A nanobody against the Vibrio Rap1a immunity protein domain

The target, a Rap1a immunity protein domain-containing protein from Vibrio: MRQVGYVVLLLASLFTTVVYAEKNMSCTDVGITASNMYLAYWKGEQIHHIVEDNLSGKSFRDKEIVHLIGGVLERLDPDIPKSELRAQRNSLKNTLKRYCLNGEFD

The starting binder, a nanobody: QVQLVESGGGLVQAGGSLRLSCAASGLDFIFFAMGWFRQAPGKEREFVAAISQRGSTNYADSVKGRFTISRDNSKNTQYLQMNSLKPEDTAVYYCAANLGGISRGPSGRDYWGQGTQVTVSS

Here is the predicted structure of the unmutated complex.
């Protein structure tokens, strides 16, 4: 909950504003996050735990992205052949990166 | 970059059938819920049918039993088979794709097609 912000100036001012902001992930990192969460899911981790493990230290925007990825995992067809796991992991990575590059998370 | 293209619309007599298709490029269907909405002149766009990423289907009451939605993820295409068409089915039909779940309201869709006209004459 209480996270990083920036200490913003002060001079002869009687006010000190402490503002901390978590840095947003790059679109490459958004894709990598989706890829890693996918891998954890297929290794048998519960989606709730995968989501929780990926929330710490992230900005508000990026926490929403993590929740979105969790939802995608919940809705996947569980009968997809294991032979397609690498291709599907790469496709998810590229899909989330593309969403980010297109400004869909702004 | 993402594009949804509907086809299969046209003019048909009441009682007839049409099959709508929606082909996607720039997205992978396995991650998307897909759906159909329609809009008649002077009316708000309304939900017709949806199919989840796992193949679970949902229909508006007005079309249940007459329309069937399906998807072929290997072709990045979804279909709406419309049987026993009525004049009330006359509308522009829109393909929708949503990375999240399907909503019965028209809001919250990530991507839309341009629409295809279906006209059912009496």
């Amino acid at each position: 909950m209480r996270q990083v912000g920036y200490v913003v100036l002060l001079l002869a001012s009687l006010f000190t504003t402490v503002v901390y902001a978590e840095k947003n992930m790059s679109c490459t990192d958004v894709g990598i996050t989706a890829s890693n969460m996918y891998l954890a899911y297929w290794k048998g981790e519960q989606i709730h735990h995968i989501v929780e493990d990926n929330l710490s230290g992230k900005s508000f925007r990026d926490k929403e992205i993590v929740h979105l990825i969790g939802g995608v995992l919940e809705r996947l067809d569980p009968d997809i052949p294991k032979s397609e796991l690498r291709a599907q992991r790469n496709s998810l990575k590229n899909t989330l990166k593309r969403y980010c590059l297109n400004g869909e998370f702004d | 970059q993402v594009q949804l293209v509907e086809s299969g619309g046209g003019l048909v007599q009441a009682g007839g059938s049409l099959r709508l298709s929606c082909a996607a490029s720039g997205l992978d269907f396995i991650f998307f819920a897909m759906g159909w909405f329609r809009q008649a002149p002077g009316k708000e766009r309304e939900f017709v049918a949806a199919i989840s990423q796992r193949g679970s289907t949902n229909y508006a009451d007005s079309v249940k039993g007459r329309f069937t939605i399906s998807r072929d993820n290997s072709k990045n295409t979804q279909y709406l088979q419309m049987n026993s068409l009525k004049p009330e089915d006359t509308a522009v039909y829109y393909c929708a794709a949503n990375l999240g779940g399907i909503s019965r309201g028209p809001s919250g869709r990530d991507y839309w097609g341009q629409g295809t006209q279906v006209t059912v004459s009496s």

Residues are numbered sequentially along each chain, not by an antibody scheme. Every structure and outcome here is a computed prediction, and none has been checked by experiment.

The site is mostly helical. One stretch of the target supplies E64, L68, G71, V72 and R75, followed by a loop with L76 and P78. Another supplies Q88, S91, L92, T95, R98 and Y99, with E104 and F105 in a loop beyond. At the start, the binder's CDR1 lies along the second stretch and reaches toward the first, CDR2 meets the region around target L76, and CDR3 touches both stretches. Each variant is made from the best design so far, the incumbent, and compared with it.

1. Do F31K, D110I and Y111L together make a better or a worse binder? A far worse one, by prediction. Binder F31 in CDR1 sits among target V72, L76, Q88, S91 and L92. In CDR3, Y111 rests against target Y99, while D110 has no lasting contact. The variant cannot be placed reliably on the target. A lysine charge in the largely nonpolar pocket around F31 is a plausible cause, though the substitutions cannot be judged separately.

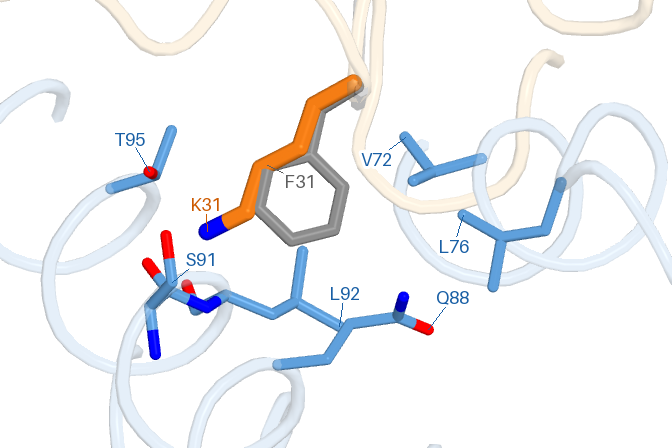
F31K laid onto the incumbent's pose near target V72, L76 and L92, with the old side chain gray, the new one orange and target residues blue. These views use one predicted model apiece and draw its polar contacts as dashes; the text goes by what most predictions agree on, which may be fewer bonds.

2. How would you characterise the impact of F32L, R54K and L99F on the bound state? It is predicted to be destabilised. Binder F32 in CDR1 leans on target T95 and Y99. R54 in CDR2 hydrogen-bonds to the backbone of target E74 and L76, and binder L99 in CDR3 fits against target L68, V72 and Y99. No dependable pose emerges for the variant. Each substitution keeps the general chemistry but alters the shape, suggesting that shape matters in at least one of these places.

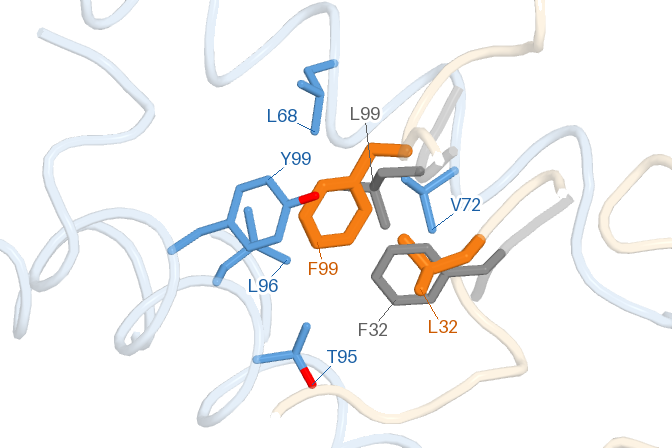
L99F and F32L beside target L68, V72, T95 and Y99.

3. Tell me plainly: do R54W, L99Q and Y111V help or harm binding? They harm predicted binding badly. Tryptophan cannot reproduce the hydrogen bonding of binder R54 to the target backbone, glutamine brings a polar amide against target L68 and V72, and valine has little reach toward target Y99. Any of these could be costly, and with the variant's position uncertain, we cannot say which.

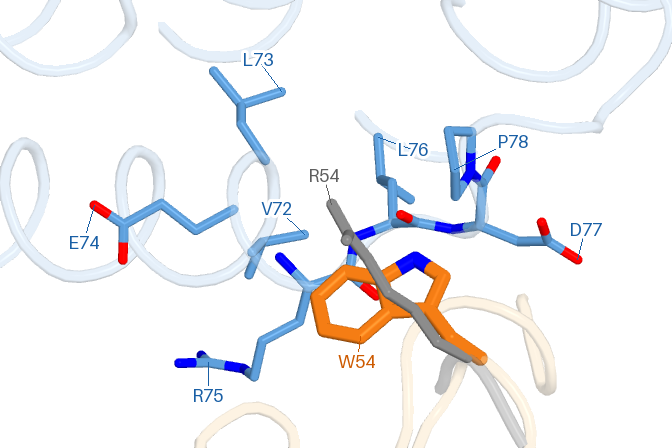
R54W laid onto the incumbent's pose beside target E74, R75, L76 and P78.

4. Is complex formation favoured or disfavoured by F32W, G100Y and Y111R? Neither, as the prediction hardly moves. Binder W32 hydrogen-bonds to target Y99 and reaches E104, but leaves T95. In CDR3, where G100 only grazed target R75, Y100 meets target E64, and R111 exchanges the old contact with target Y99 for a salt bridge to E104. The pose also shifts, parting binder F31 from target L76 and binder D28 from target S91. Gains and losses appear to cancel, and the starting design remains the incumbent.

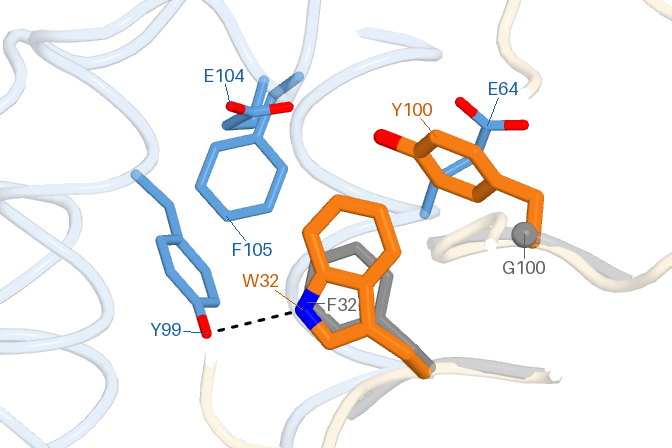
F32W and G100Y near target E64, Y99, E104 and F105, with the old binder laid onto the new pose.

5. Could I trouble you to assess whether G100L, G101S and S103G, all in CDR3, make a better or a worse binder? A better one, the model predicts. Binder L100 now covers target L68, G71 and R75, and its backbone hydrogen-bonds to R75. Neither S101 nor G103 holds a contact. Leucine suits this patch, since target G71 has no side chain and leaves room between L68 and the long stem of R75. It is the likeliest contributor, though the other substitutions may affect the loop's shape. All three are carried forward.

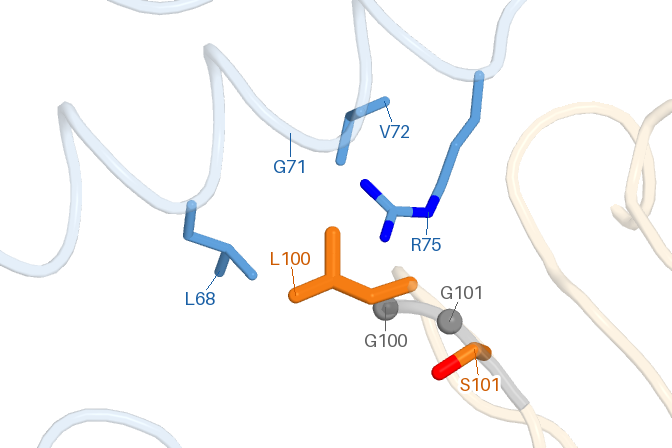
G100L and G101S near target L68, G71, V72 and R75.

6. What is the impact of D110Y on the bound state? It is essentially unaltered in the prediction. Neither aspartate nor tyrosine at this CDR3 position keeps contact with the target. Nearby, binder N98 and Y111 gain hydrogen bonds to target Y99 and N102 respectively, while binder R54 loses target P78 and binder L99 loses target L68. The incumbent stays.

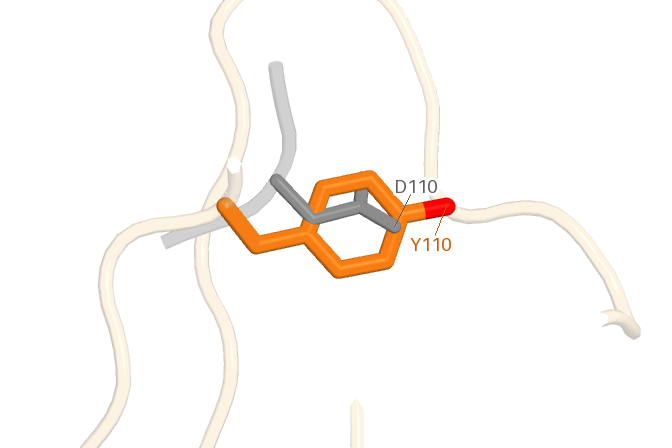
D110Y, with no target residue near enough to draw.

7. Do G26A, F31R and L100Y help or harm the binder? They are predicted to harm binding severely. Binder G26 in CDR1 only brushes target R98, but F31 fills the pocket at target V72, L76 and L92, and L100 covers the patch at target G71. The variant finds no convincing placement. Tyrosine at 100 appeared in variant 4 without net harm, albeit in a shifted pose, so suspicion falls mainly on the charge at 31, without proof.

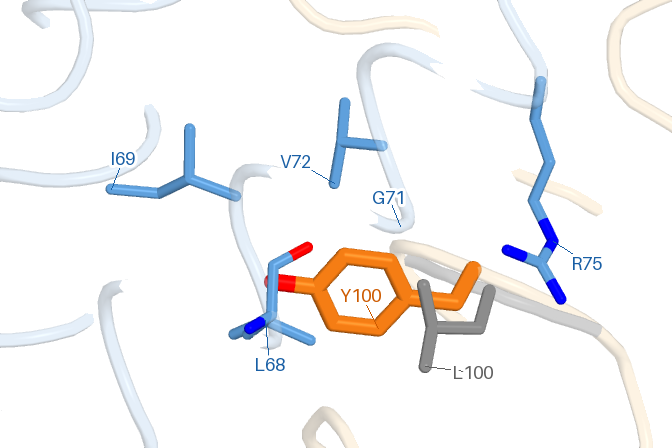
L100Y laid onto the incumbent's pose beside target L68, G71, V72 and R75.

8. Do D28N, F31N and L99I favour or disfavour the complex? They strongly disfavour it, according to the model. Binder D28 in CDR1 hydrogen-bonds to target S91, while F31 and L99 provide nonpolar contact on either side of target V72. Again the variant has no trustworthy pose. Asparagine could still form a hydrogen bond at 28, but at 31 it seems too small and polar to replace a phenyl ring. Isoleucine's earlier branching may also fit poorly at 99.

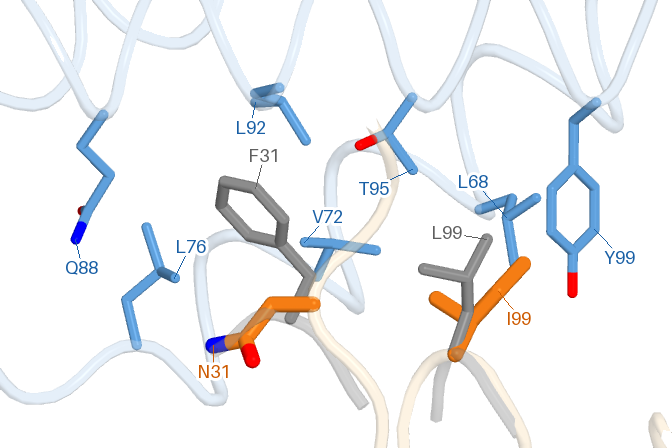
F31N and L99I laid onto the incumbent's pose near target V72, L76, L92 and Y99.

9. Does L100S give a better or a worse binder? A worse one, in the prediction. Serine only skims target L68 and R75, giving up the leucine's close fit and the backbone hydrogen bond to R75. Binder R54 also loses target P78, although binder Y111 gains a hydrogen bond to target N102. This lone substitution shows that the side chain at 100 contributes in the model, probably by being long enough to cover the patch.

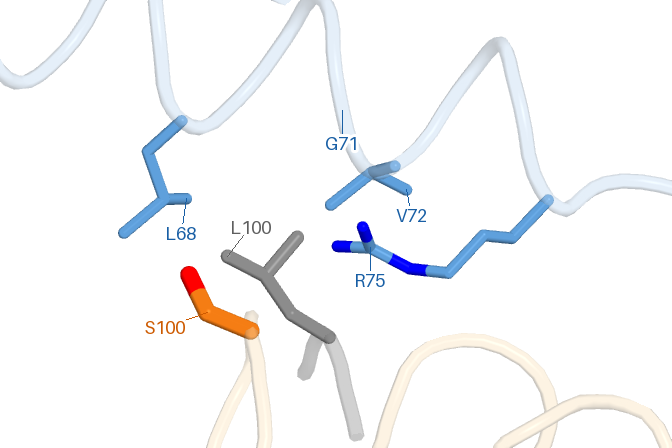
L100S beside target L68, G71, V72 and R75.

10. How would you describe the effect of R109K on the bound state? Its predicted stability is about the same. Binder R109 in CDR3 has only glancing contact with target E64, L68, Y99, E104 and F105. K109 hydrogen-bonds through its backbone to target Y99, and also bonds to the backbone of target E104. These bring no clear gain, perhaps because water competes for such groups. Either basic residue seems acceptable near these glutamates, and arginine is kept.

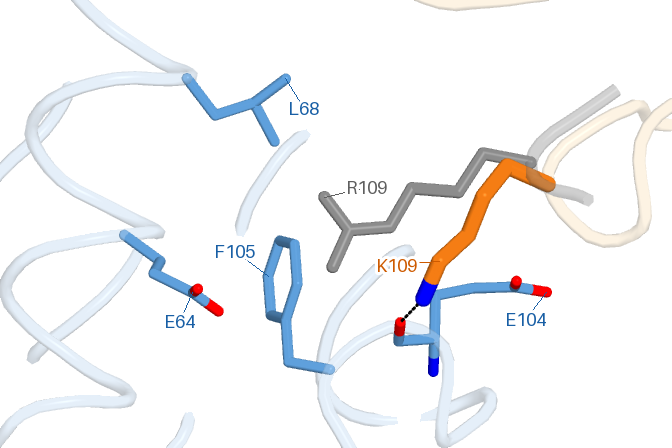
R109K near target E64, L68, E104 and F105.

11. Plainly, does R54Y help or harm? It greatly harms predicted binding. In the incumbent, binder R54 hydrogen-bonds to the backbone of target E74, R75 and L76 and lies against P78. With tyrosine, the model cannot settle on a pose. Exposed backbone carbonyls at a helix end suit a flexible, positively charged donor, and a stiff ring probably cannot sit there in the same way. The earlier tryptophan variant fits this reading, while the lysine variant hints that charge alone may not suffice, though both carried other substitutions.

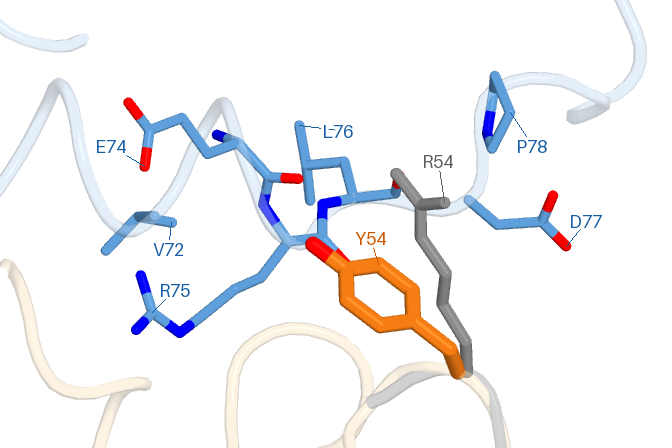
R54Y laid onto the incumbent's pose beside target E74, R75, L76 and P78.

12. Is complex formation favoured or disfavoured by G108P? It is predicted to be favoured. Neither residue at this CDR3 position has steady contact with the target. Elsewhere, binder F31 gains target Y38, binder L99 gains target T95, and binder R109 settles against target Y99. The hydrogen bond from binder D28 to target S91 goes, as does the contact of binder Y111 with target E104. Proline restricts the backbone, so it may hold the loop in a useful shape. This variant becomes the incumbent.

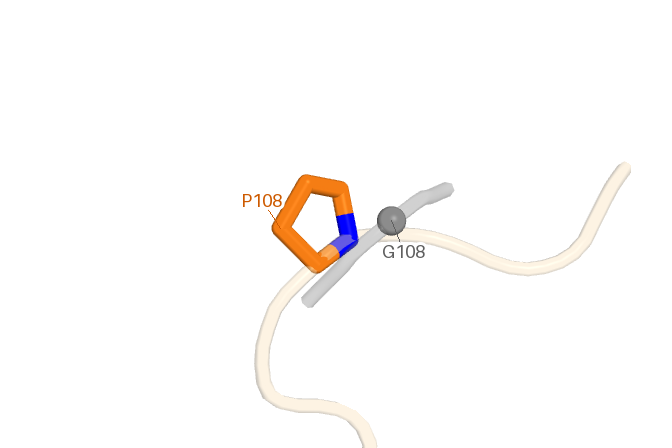
G108P, with no target residue within drawing distance.

13. Would you judge that L100H makes a better or a worse binder? Neither; predicted binding stays comparable. Histidine still lies against target R75 but loses L68, G71 and the backbone hydrogen bond. The backbone of binder L99 bonds to R75 instead, and that of binder D28 to target S91, which binder F31 leaves. Unlike serine, histidine seems large enough to keep useful contact. Leucine is retained.

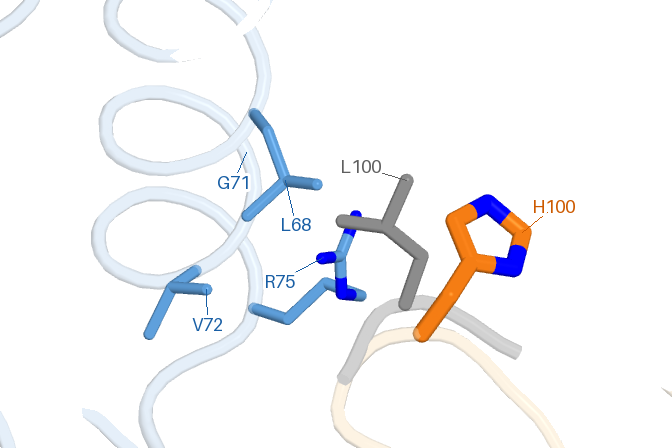
L100H beside target L68, G71, V72 and R75.

14. What does F31Y do to the bound state? It is predicted to destabilise it greatly. Binder Y31 stays in the pocket, against target V72, L76, S91, L92 and T95, and even hydrogen-bonds to the backbone of Q88 and L92. But it leaves target Y38, while binder L99 loses target T95 and binder R109 loses target E104. Binder D28 regains its bond to target S91. The contacts alone hardly explain so large a drop. Burying a hydroxyl in a snug, nonpolar space may cost more than its bonds repay, which would agree with the polar residues tried here earlier.

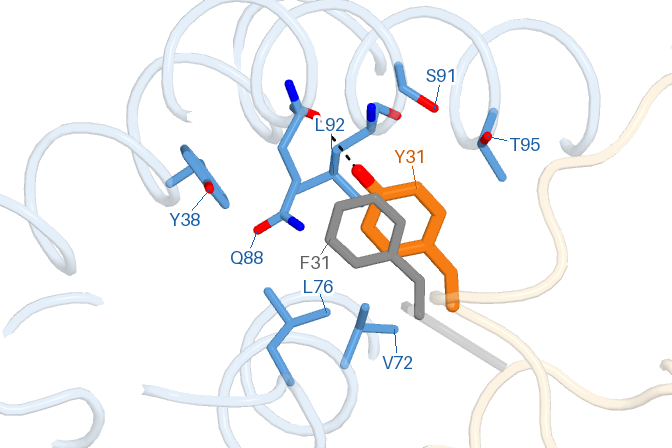
F31Y among target Y38, V72, L76, Q88 and L92.

15. Tell me whether L100Q helps or harms binding. Neither, really, as far as the model can tell. Glutamine keeps contact with target L68 and R75 but not G71. As with histidine, the backbone hydrogen bond to target R75 passes to binder L99. Position 100 thus appears to accept a polar side chain that has enough reach. The incumbent is unchanged.

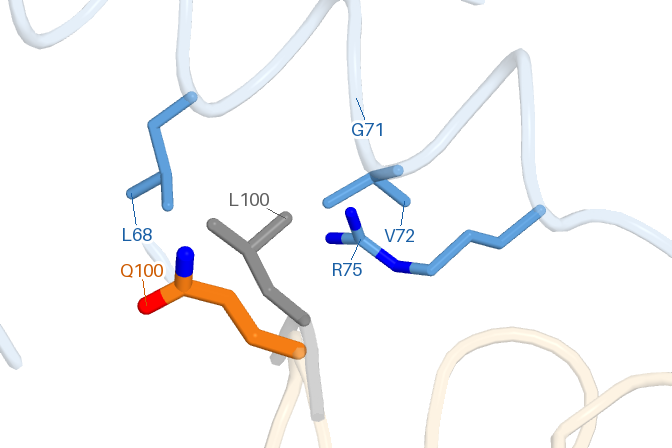
Target L68, G71, V72 and R75 around L100Q.

16. Does L99S favour or disfavour complex formation? It is expected to disfavour it heavily. Binder L99 nestles among target V72, T95 and Y99, bridging the two helical stretches. With serine, no reliable complex is modelled, presumably because a small polar group leaves this hydrophobic space empty. Variants with phenylalanine, glutamine or isoleucine here also fared poorly, but only this one isolates the position.

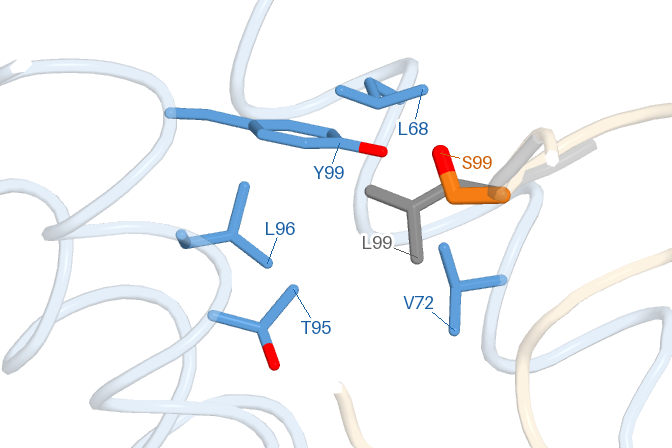
L99S laid onto the incumbent's pose near target V72, T95, L96 and Y99.

17. Could I ask whether F29I makes a better or a worse binder? A far better one, by prediction. Neither residue at this CDR1 position holds contact with the target, but the surroundings change. Binder V2 in the framework gains target N102, binder L27 gains target Y99, and binder D28 recovers its hydrogen bond to target S91. Meanwhile binder F31 loses target Y38, binder L99 loses target T95, and binder R54 loses its bond to the backbone of target E74. The smaller side chain may let CDR1 settle differently, though the contacts do not establish this. The substitution is kept.

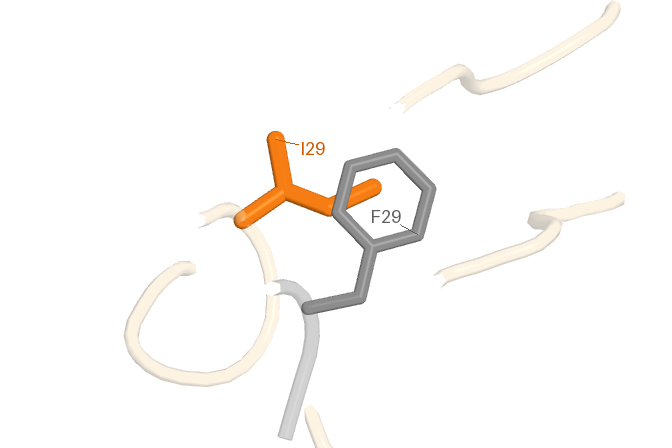
F29I, with no target residue close enough to show.

The best design carries F29I, G100L, G101S, S103G and G108P. It is predicted to bind far better than the start, and its interface is modelled with confidence.

Its sequence: QVQLVESGGGLVQAGGSLRLSCAASGLDIIFFAMGWFRQAPGKEREFVAAISQRGSTNYADSVKGRFTISRDNSKNTQYLQMNSLKPEDTAVYYCAANLLSIGRGPSPRDYWGQGTQVTVSS

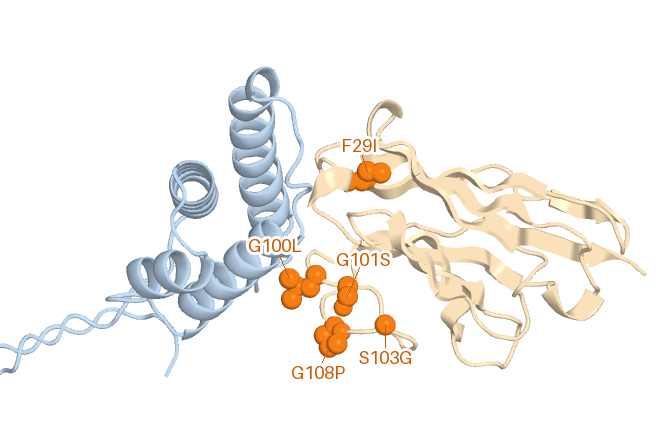
The whole final complex, with the target pale blue, the binder pale orange and the side chains that differ from the start as orange spheres.

What does this target want from a binder? The predictions favour a hydrophobic centre, with phenylalanine at binder position 31 in the pocket at target V72, L76 and L92, and leucine at 99 against target V72, L96, Y99 and F105. Position 100 needs enough side chain to reach target R75, with leucine, histidine and glutamine comparable. Arginine is preferred at 54 beside the target's loop, although its clear final contact is with P78 rather than the backbone. Around this centre, binder D28 hydrogen-bonds to target S91, binder F32 and Y111 lean on target Y99, and binder R109 forms a salt bridge with target E64, in a position where lysine was also tolerated.

The predictions also favour isoleucine at 29 and proline at 108, which probably act through loop shape. They argue against polar or charged groups at 31, even a single added hydroxyl, against serine at 99 or 100, and against aromatic rings at 54. Extra hydrogen bonds are not in themselves a reason to expect tighter binding.